# A nanobody against the helical face of a YjjG nucleotidase

A surface that mixes carboxylates with exposed hydrophobic side chains poses two problems at once: a binder has to cover the nonpolar atoms without leaving nearby charges short of water or partners. The site here, on a bacterial noncanonical pyrimidine nucleotidase of the YjjG family, was such a surface, formed mostly by two helices. All structures and binding effects below are computed estimates that only experiments could confirm.

Target sequence: MRKAILFDLDDTLLDFHRSERDAIKKTLSSFGINADDTMMEYYSRVNDSQWKLLEKGELTRDQVLTRRFEIFYAGIGKPGIDPDETWRRYEHNLSESWYYIGGAEELLSEMCRDYELYIVSNGTASVQDGRIAASGIGKYFKDIFISQRIGFNKPDKRFFDAVFERLDGLARSEALIIGDSLSSDIKGGKNAGIATLWYNPHNGRADGDIQPDYEVTSLDMIPVVAEMFFDGKSE

Starting nanobody: QVQLAESGGGLVQPGGSLRLSCSASGGSLRIYNMGWYRQAPGKQRELVASIYMRSSRYTNYADSVKGRFTISRDNVEKRVYLEMNNLKPEDTAVYYCNALAVKANYWGQGTQVTVSS

Folding the sequences together gives this model.
């Protein structure tokens, strides 16, 4: 029996919110705007809102890239700045920024000995490739699946269909998806018939129809849950 | 069924130390995680510390005890220890051993720890 773990990248293993703040501050500075905390939090809310529409199938990735800056600039009274030039600079800056979630690298260094590890991420391939290369995180993983390269996004079942097609006879019952996002990772895992472990460090509520199979509030509990899950499959 | 036996509680003065012990017996169930929870009167049971039985590297501590308490394990004997140093009145509680197996959490009967001058 194989033991495969599909890890979300952003806000599970790498601190996306911190990189997002760094990248937007640097980008806006290059247009002469000195972003304060309020402005950076506004961008973060706009960015999240657009990616959530993509998850629902209401926007394409290209629309997300441009629309977030159209909305953002309108909201801060700067509608004359080119949103396309902005997202190109922003994605370059984001591709250079990485911070591990505390304990994530140590976890991966041990888990890669017992499990097949894979990254499953929504995002722009050049951004995620840059962050994976710079951080060195890729050395723990057997393969990396990024939605831009796949052509579908989490939580769409077709993203996972493409992933499993590449994984050479891996059964859905032999896989566990781990991520922080109910609407992307947990819903995606359920759509694909994969066991789900929600990483919930902020004690949010699993509400509505999206109920994870397992939940942890600390990365340190992941080895416990993974061992239990896979032992239950072999018995 | 798994049965848990705690020992080592008692009365100590502030700044003192205690060592709790818990052993798991009964049955052949695989134990994945062991640890300690505590419950003060009128409060909910809360995690104190836990440890992954396969690797001592993976421990989890309540913020209120970090740096003062240390959990350790003997996986062969299915036993855990909690070294409690620099004890404070707010550590006063019944301490319960917990063991996590595939289908259930198992709980000890509890041991009283009282920190009072």
């Amino acid at each position: 029996m194989r033991k495969a773990i599909l890890f979300d990248l952003d806000d599970t293993l790498l601190d996306f919110h911190r990189s997002e703040r760094d990248a937007i501050k640097k980008t806006l500075s290059s247009f002469g705007i000195n972003a304060d905390d309020t402005m950076m939090e506004y961008y973060s809310r706009v960015n999240d809102s657009q990616w959530k529409l993509l998850e629902k199938g209401e926007l394409t990735r290209d629309q997300v890239l441009t629309r977030r800056f159209e909305i953002f600039y309108a909201g801060i009274g700067k509608p004359g700045i080119d949103p396309d030039e902005t997202w190109r600079r922003y994605e370059h800056n984001l591709s250079e920024s990485w911070y591990y979630i505390g304990g994530a690298e140590e976890l991966l260094s041990e888990m890669c000995r017992d499990y097949e590890l894979y990254i499953v991420s929504n995002g722009t391939a050049s951004v995620q490739d840059g962050r994976i290369a710079a951080s060195g995180i890729g050395k723990y993983f057997k393969d990396i699946f990024i939605s831009q390269r796949i052509g579908f996004n989490k939580p769409d079942k077709r993203f996972f269909d493409a992933v499993f097609e590449r994984l050479d006879g891996l059964a859905r019952s032999e896989a566990l998806i781990i991520g922080d996002s109910l609407s992307s990772d947990i819903k995606g895992g359920k759509n694909a018939g994969i066991a789900t472990l929600w990483y919930n460090p902020h004690n949010g509520r699993a509400d509505g129809d999206i109920q994870p199979d397992y939940e942890v509030t600390s990365l340190d509990m992941i080895p416990v849950v993974a061992e239990m899950f896979f032992d239950g499959k072999s018995e | 069924q798994v049965q848990l036996a705690e020992s080592g509680g008692g009365l100590v003065q502030p700044g003192g130390s205690l060592r709790l012990s818990c052993s798991a017996s009964g049955g052949s169930l695989r134990i994945y995680n062991m640890g300690w929870y505590r419950q003060a009167p009128g409060k909910q049971r809360e995690l104190v510390a836990s440890i992954y039985m396969r690797s001592s590297r993976y421990t989890n501590y309540a913020d209120s005890v970090k740096g003062r308490f240390t959990i350790s394990r003997d996986n062969v004997e299915k036993r855990v220890y909690l070294e409690m140093n620099n004890l404070k009145p707010e550590d006063t509680a019944v301490y319960y051993c917990n063991a996590l197996a595939v289908k259930a959490n198992y709980w000890g009967q509890g041991t009283q720890v009282t920190v009072s001058s």

Residues are numbered sequentially along each chain, without an antibody numbering scheme. Every replacement was made in the nanobody and compared with the baseline, the best design up to that trial.

## CDR2 and the base of CDR3

In trial 1, R54A was predicted to weaken binding to the target sharply. Arg54 in CDR2 had formed a salt bridge with the target's Asp114, which alanine had neither the charge nor the reach to keep. The variant had no reliable pose, suggesting that this pairing helped position the loop.

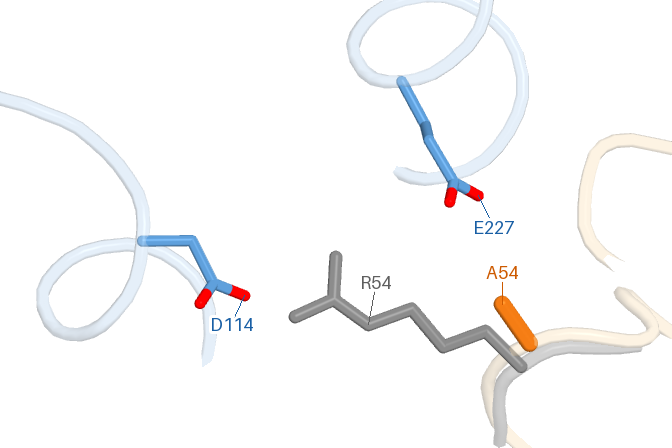
R54A on the baseline pose near Asp114 and Glu227, with the old side chain gray, the new one orange and target residues blue. Each close-up shows one of several predicted models, with close polar atoms joined by dashes; only those that persist from model to model count as bonds in the text.

Trial 2 combined Y52S, S56G and Y58F in CDR2: predicted binding deteriorated greatly versus the baseline. Tyr52 had lain against the target's Pro223, Val224 and Glu227, hydrogen bonding to Glu227 and the Pro223 backbone. Tyr58 had covered the target's Leu107, Glu110, Asp220 and Pro223, with a hydrogen bond to Glu110, while Ser56 had no lasting contact. No dependable pose emerged, and the blame could not be divided among the replacements.

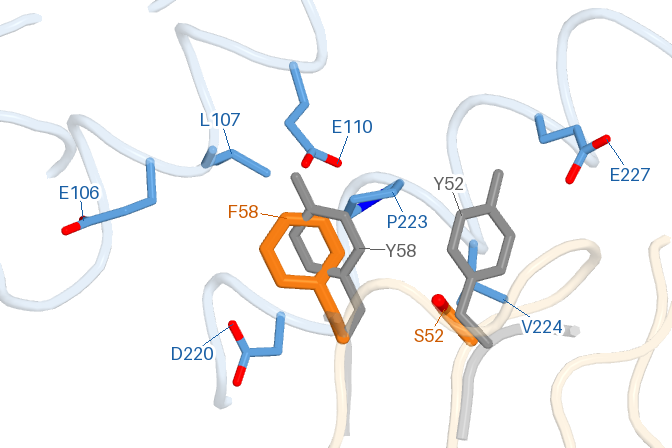
Y52S and Y58F laid onto the baseline pose, with target residues including Leu107, Glu110, Pro223 and Glu227.

For the S50F variant in trial 3, the predicted strength of binding shrank markedly. Ser50 in CDR2 had only grazed the target's Met221, and with phenylalanine the complex could not be modelled convincingly. Crowding was possible, but the contacts did not establish a cause.

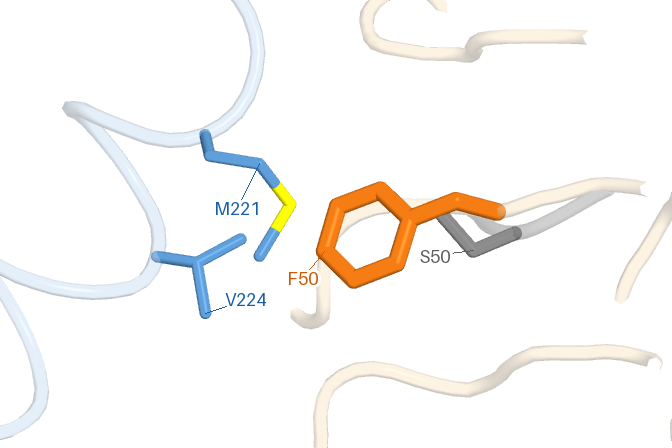
S50F overlaid on the baseline pose beside the target's Met221 and Val224.

A101G, in trial 4, was expected to weaken binding severely. Ala101 in CDR3 had made only marginal contact with the target's Met228, too little to explain why the pose became uncertain. Glycine may have made the short loop too flexible.

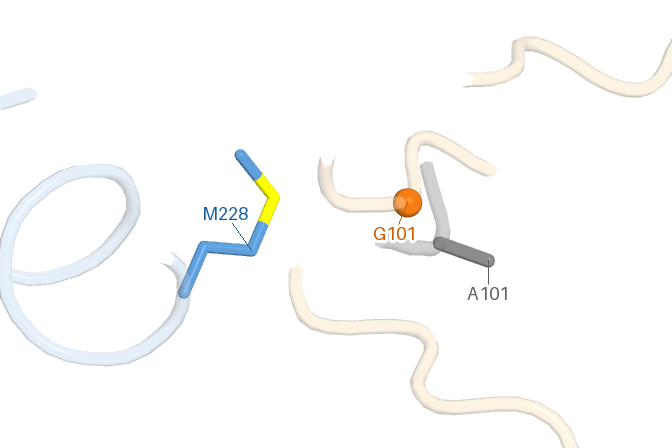
A101G placed on the baseline pose near the target's Met228.

Trial 5 tested Y52N alone: computed binding fell far below the baseline, with no reliable pose. Asparagine can hydrogen bond, but it is shorter than tyrosine and has no ring to lay over the target's Pro223 and Val224. Polarity alone seemed insufficient here.

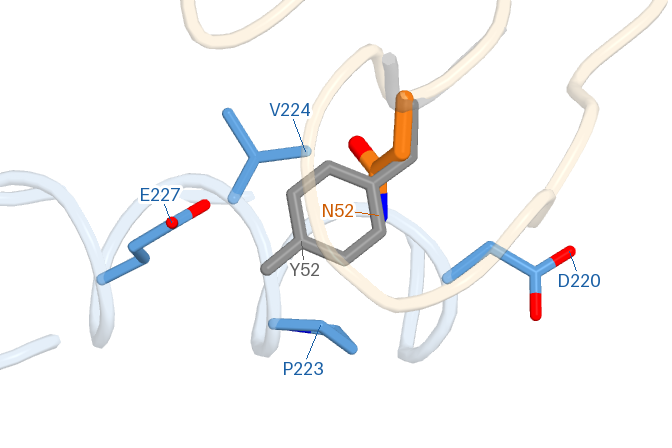
Y52N on the baseline pose, with the target's Asp220, Pro223, Val224 and Glu227.

## Around Met221, Glu227 and Met228

For the V102L variant in trial 6, the predicted strength of binding grew substantially. Val102 in CDR3 had just brushed the target's Met228, whereas leucine rested against both Met228 and Gly232. Its extra reach probably let it cover the methionine and the helix surface that glycine leaves open. Contact with the target's Met221 also passed from the binder's Asn33 to framework residue Asn60. This variant became the baseline.

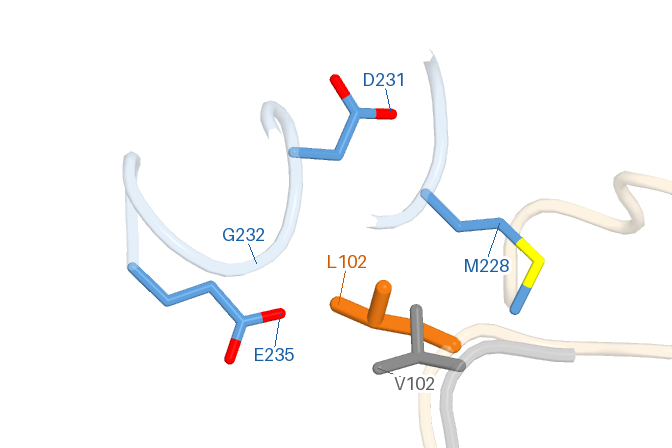
V102L beside the target's Met228, Asp231, Gly232 and Glu235.

In trial 7, R30Y, Y52E and T59R together were predicted to weaken binding heavily. Arg30 in CDR1 had formed a salt bridge with the target's Glu227, Tyr52 had hydrogen bonded to the same residue, and Thr59 had lightly touched the target's Asp220. No credible pose remained. Removing a positive charge and adding a negative one near Glu227 was a plausible cause, though neither was tested alone.

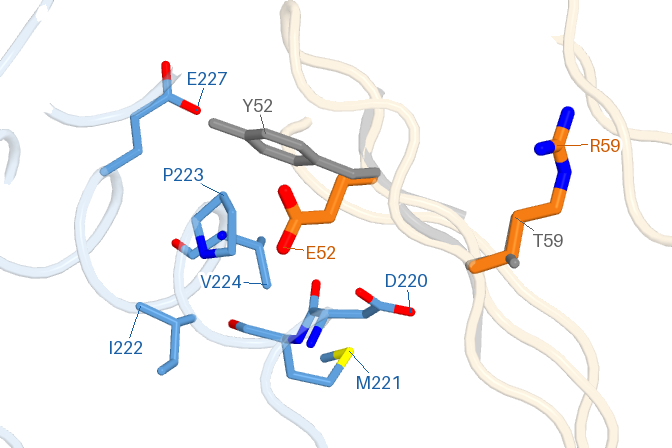
Y52E and T59R laid onto the baseline pose along the target's Asp220 to Val224 and Glu227.

Trial 8 brought Y32D, Y52R and L102S: modelled binding deteriorated steeply, leaving the pose unresolved. Tyr32 in CDR1 had lain across the target's Glu227, Met228 and Asp231, hydrogen bonding to Asp231. The variant gave up that ring, the Tyr52 ring and the Leu102 packing at once. Any attraction between Arg52 and the acidic surface apparently could not compensate.

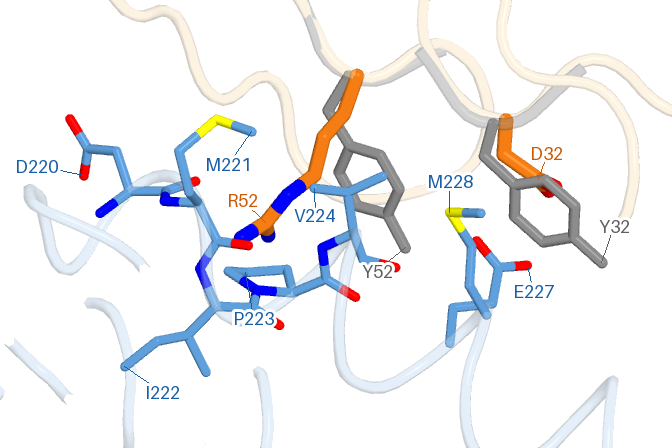
Y32D and Y52R overlaid on the baseline pose, with target residues including Pro223, Val224, Glu227 and Met228.

For the S50A variant in trial 9, predicted binding strength dropped sharply, again without a trustworthy pose. Ser50's faint contact with the target's Met221 did not explain this. Since both a smaller and a larger nonpolar residue had fared badly, the serine hydroxyl may have supported the nanobody's own structure.

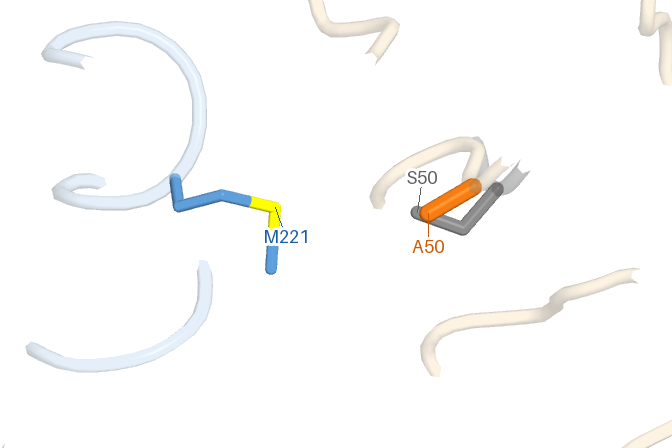
S50A on the baseline pose next to the target's Met221.

L100Y, in trial 10, was computed to weaken binding greatly. Leu100 in CDR3 had nestled against the target's Met228, but the variant docked differently, with Tyr100 against the target's Arg149. The bulkier, more polar ring presumably fitted poorly beside the methionine. The V102L design remained the baseline.

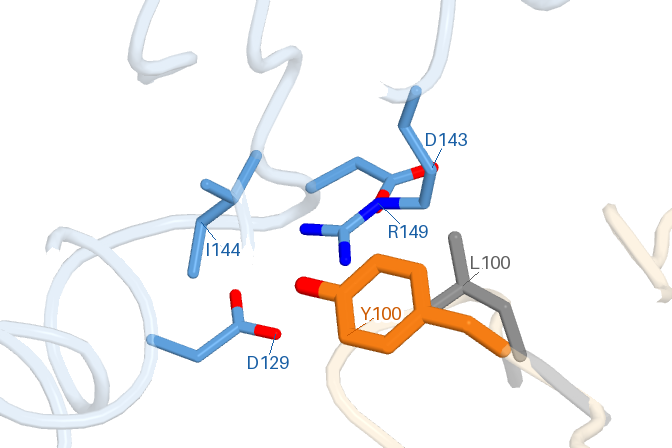
L100Y near the target's Arg149, Asp129, Asp143 and Ile144, with the old binder laid onto the new pose.

## The aromatic contacts and their charged rim

Trial 11 isolated Y58F: predicted binding improved over the baseline. Phe58 kept the contacts with the target's Leu107, Glu110 and Pro223, while losing the Glu110 hydrogen bond and the Asp220 contact. The binder's Arg57 stopped packing against Glu110, though it kept their salt bridge, and came close to the target's like-charged Arg113. These changes did not explain the gain, but the hydroxyl may have cost more to bury than its hydrogen bond returned. Y58F was carried forward, and the result suggested that it had not driven the loss in trial 2.

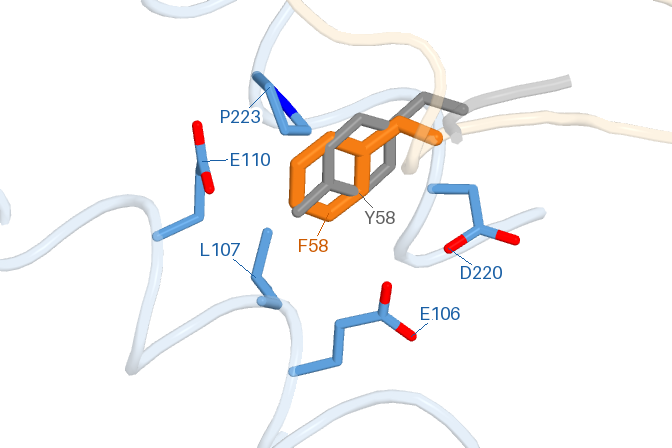
Y58F among the target's Glu106, Leu107, Glu110, Asp220 and Pro223.

For the Y32S variant in trial 12, the expected strength of binding shrank drastically, and no firm pose was found. Serine kept a hydroxyl, but was probably too short to cover the target's Met228 and reach Asp231 as Tyr32 had.

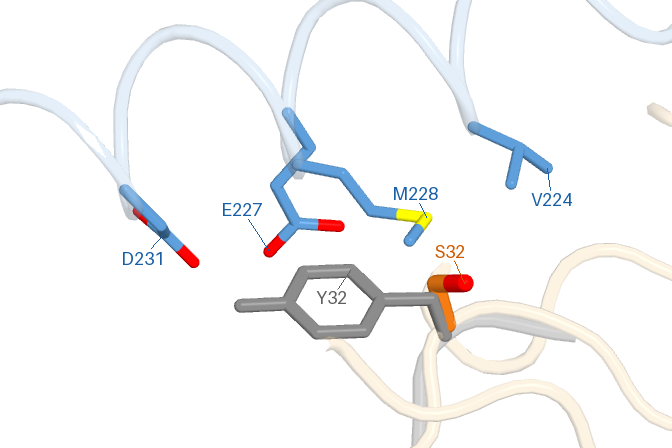
Y32S placed on the baseline pose by the target's Val224, Glu227, Met228 and Asp231.

In trial 13, R54L was predicted to weaken binding strongly and gave no dependable pose. In this baseline, Arg54 had paired with the target's Glu227 rather than Asp114. Leucine supplied more bulk than alanine yet also fared badly, pointing to charge as the missing property.

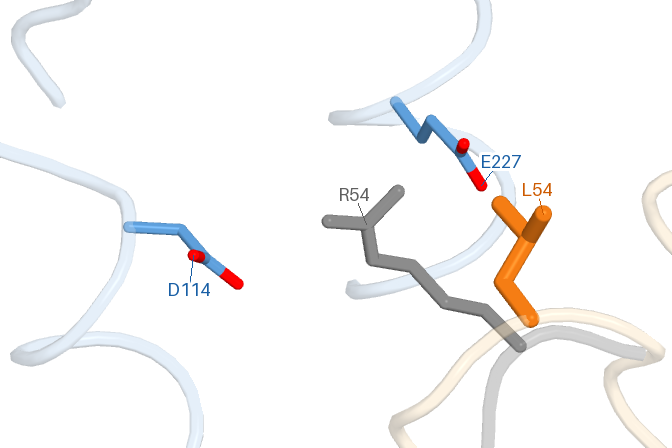
R54L laid onto the baseline pose near the target's Asp114 and Glu227.

Trial 14 joined Y52D, R57M and L100Y: modelled binding ended far below the baseline. Arg57 had bonded to the target's Ser109 and Glu110, whereas Met57 found no stable partner. The nanobody moved, with Asp52 forming a salt bridge to the target's Arg166 and Tyr100 again meeting Arg149. L100Y alone had displaced an earlier baseline, so the other replacements could not be judged separately.

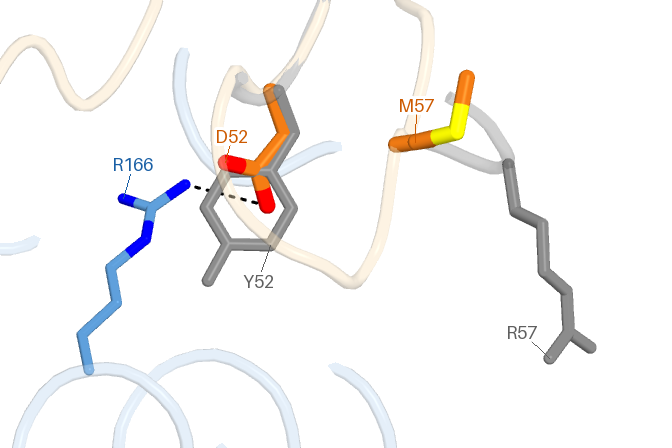
Y52D and R57M with the target's Arg166, the old binder laid onto the new pose.

For the variant with S28N, R30K and R54K in trial 15, predicted binding strength grew. Position 28 in CDR1 made no persistent contact before or after. Both arginines had paired with the target's Glu227; now Lys30 bridged Glu227 and Asp231, and Lys54 paired with Asp114. Spreading the charges across the acidic rim may have helped, although the starting arginines had made these same pairings and no replacement was isolated. All three entered the baseline.

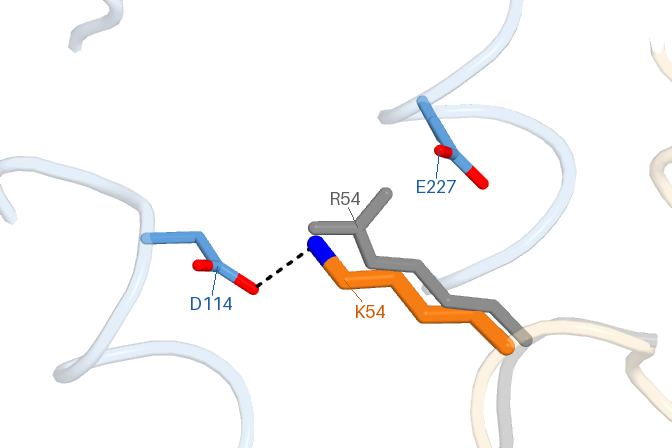
R54K with the target's Asp114 and Glu227.

In trial 16, Y32D, N33T and L102E were expected to weaken binding severely. The baseline's Tyr32 and Leu102 had covered the target's Met228, and Asn33 had rested on Val224. In the variant's altered pose, Asp32 formed a salt bridge with the target's Arg45, while Thr33 and Glu102 had no lasting contacts. Added carboxylates probably suited the acidic site poorly, and the baseline was kept.

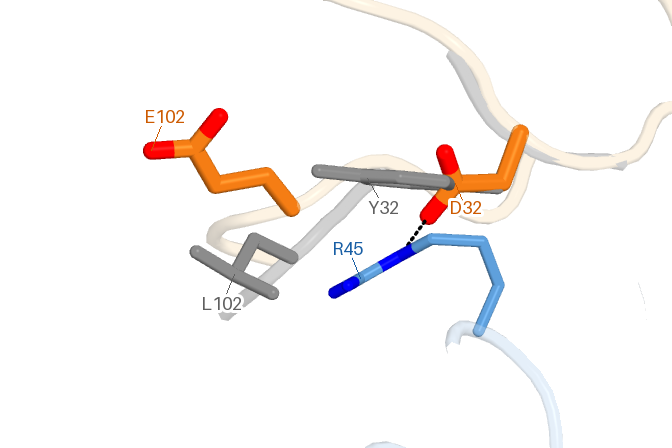
Y32D and L102E with the target's Arg45, the old binder laid onto the new pose.

## The whole interface

The best design was that of trial 15, carrying S28N, R30K, R54K, Y58F and V102L. Its interface was modelled with confidence, and its predicted binding was far better than the starting nanobody's.

Final nanobody: QVQLAESGGGLVQPGGSLRLSCSASGGNLKIYNMGWYRQAPGKQRELVASIYMKSSRFTNYADSVKGRFTISRDNVEKRVYLEMNNLKPEDTAVYYCNALALKANYWGQGTQVTVSS

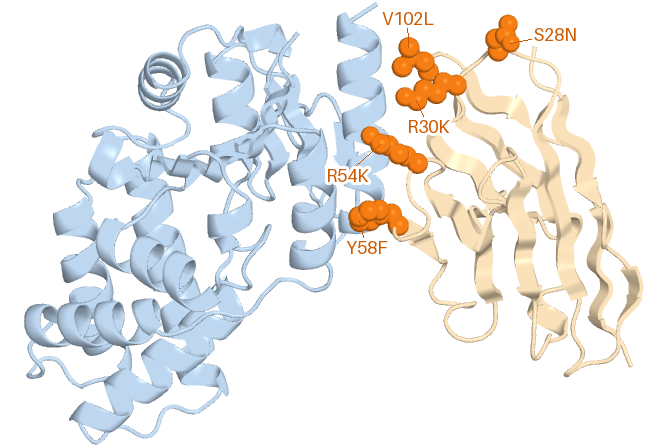
The final complex, with the target pale blue, the binder pale orange and side chains that differ from the start as orange spheres.

The predictions favored a nonpolar and aromatic center. On the binder, that meant leucines at 100 and 102 against the target's Met228, tyrosines at 32 and 52 to combine packing with hydrogen bonds to Asp231 and Glu227, and phenylalanine at 58 over Leu107 and Pro223. Around the rim they favored positive charges: binder Lys30 toward Glu227 and Asp231, Lys54 toward Asp114, and Arg57 toward Glu110. The evidence for charge was clearest at 54, since 30 and 57 changed only in combinations.

They disfavored shrinking either tyrosine, neutralizing position 54 and putting tyrosine at 100, as well as every combination that added acidic residues. They also favored keeping the binder's Ser50 and Ala101, despite how little these touched the target.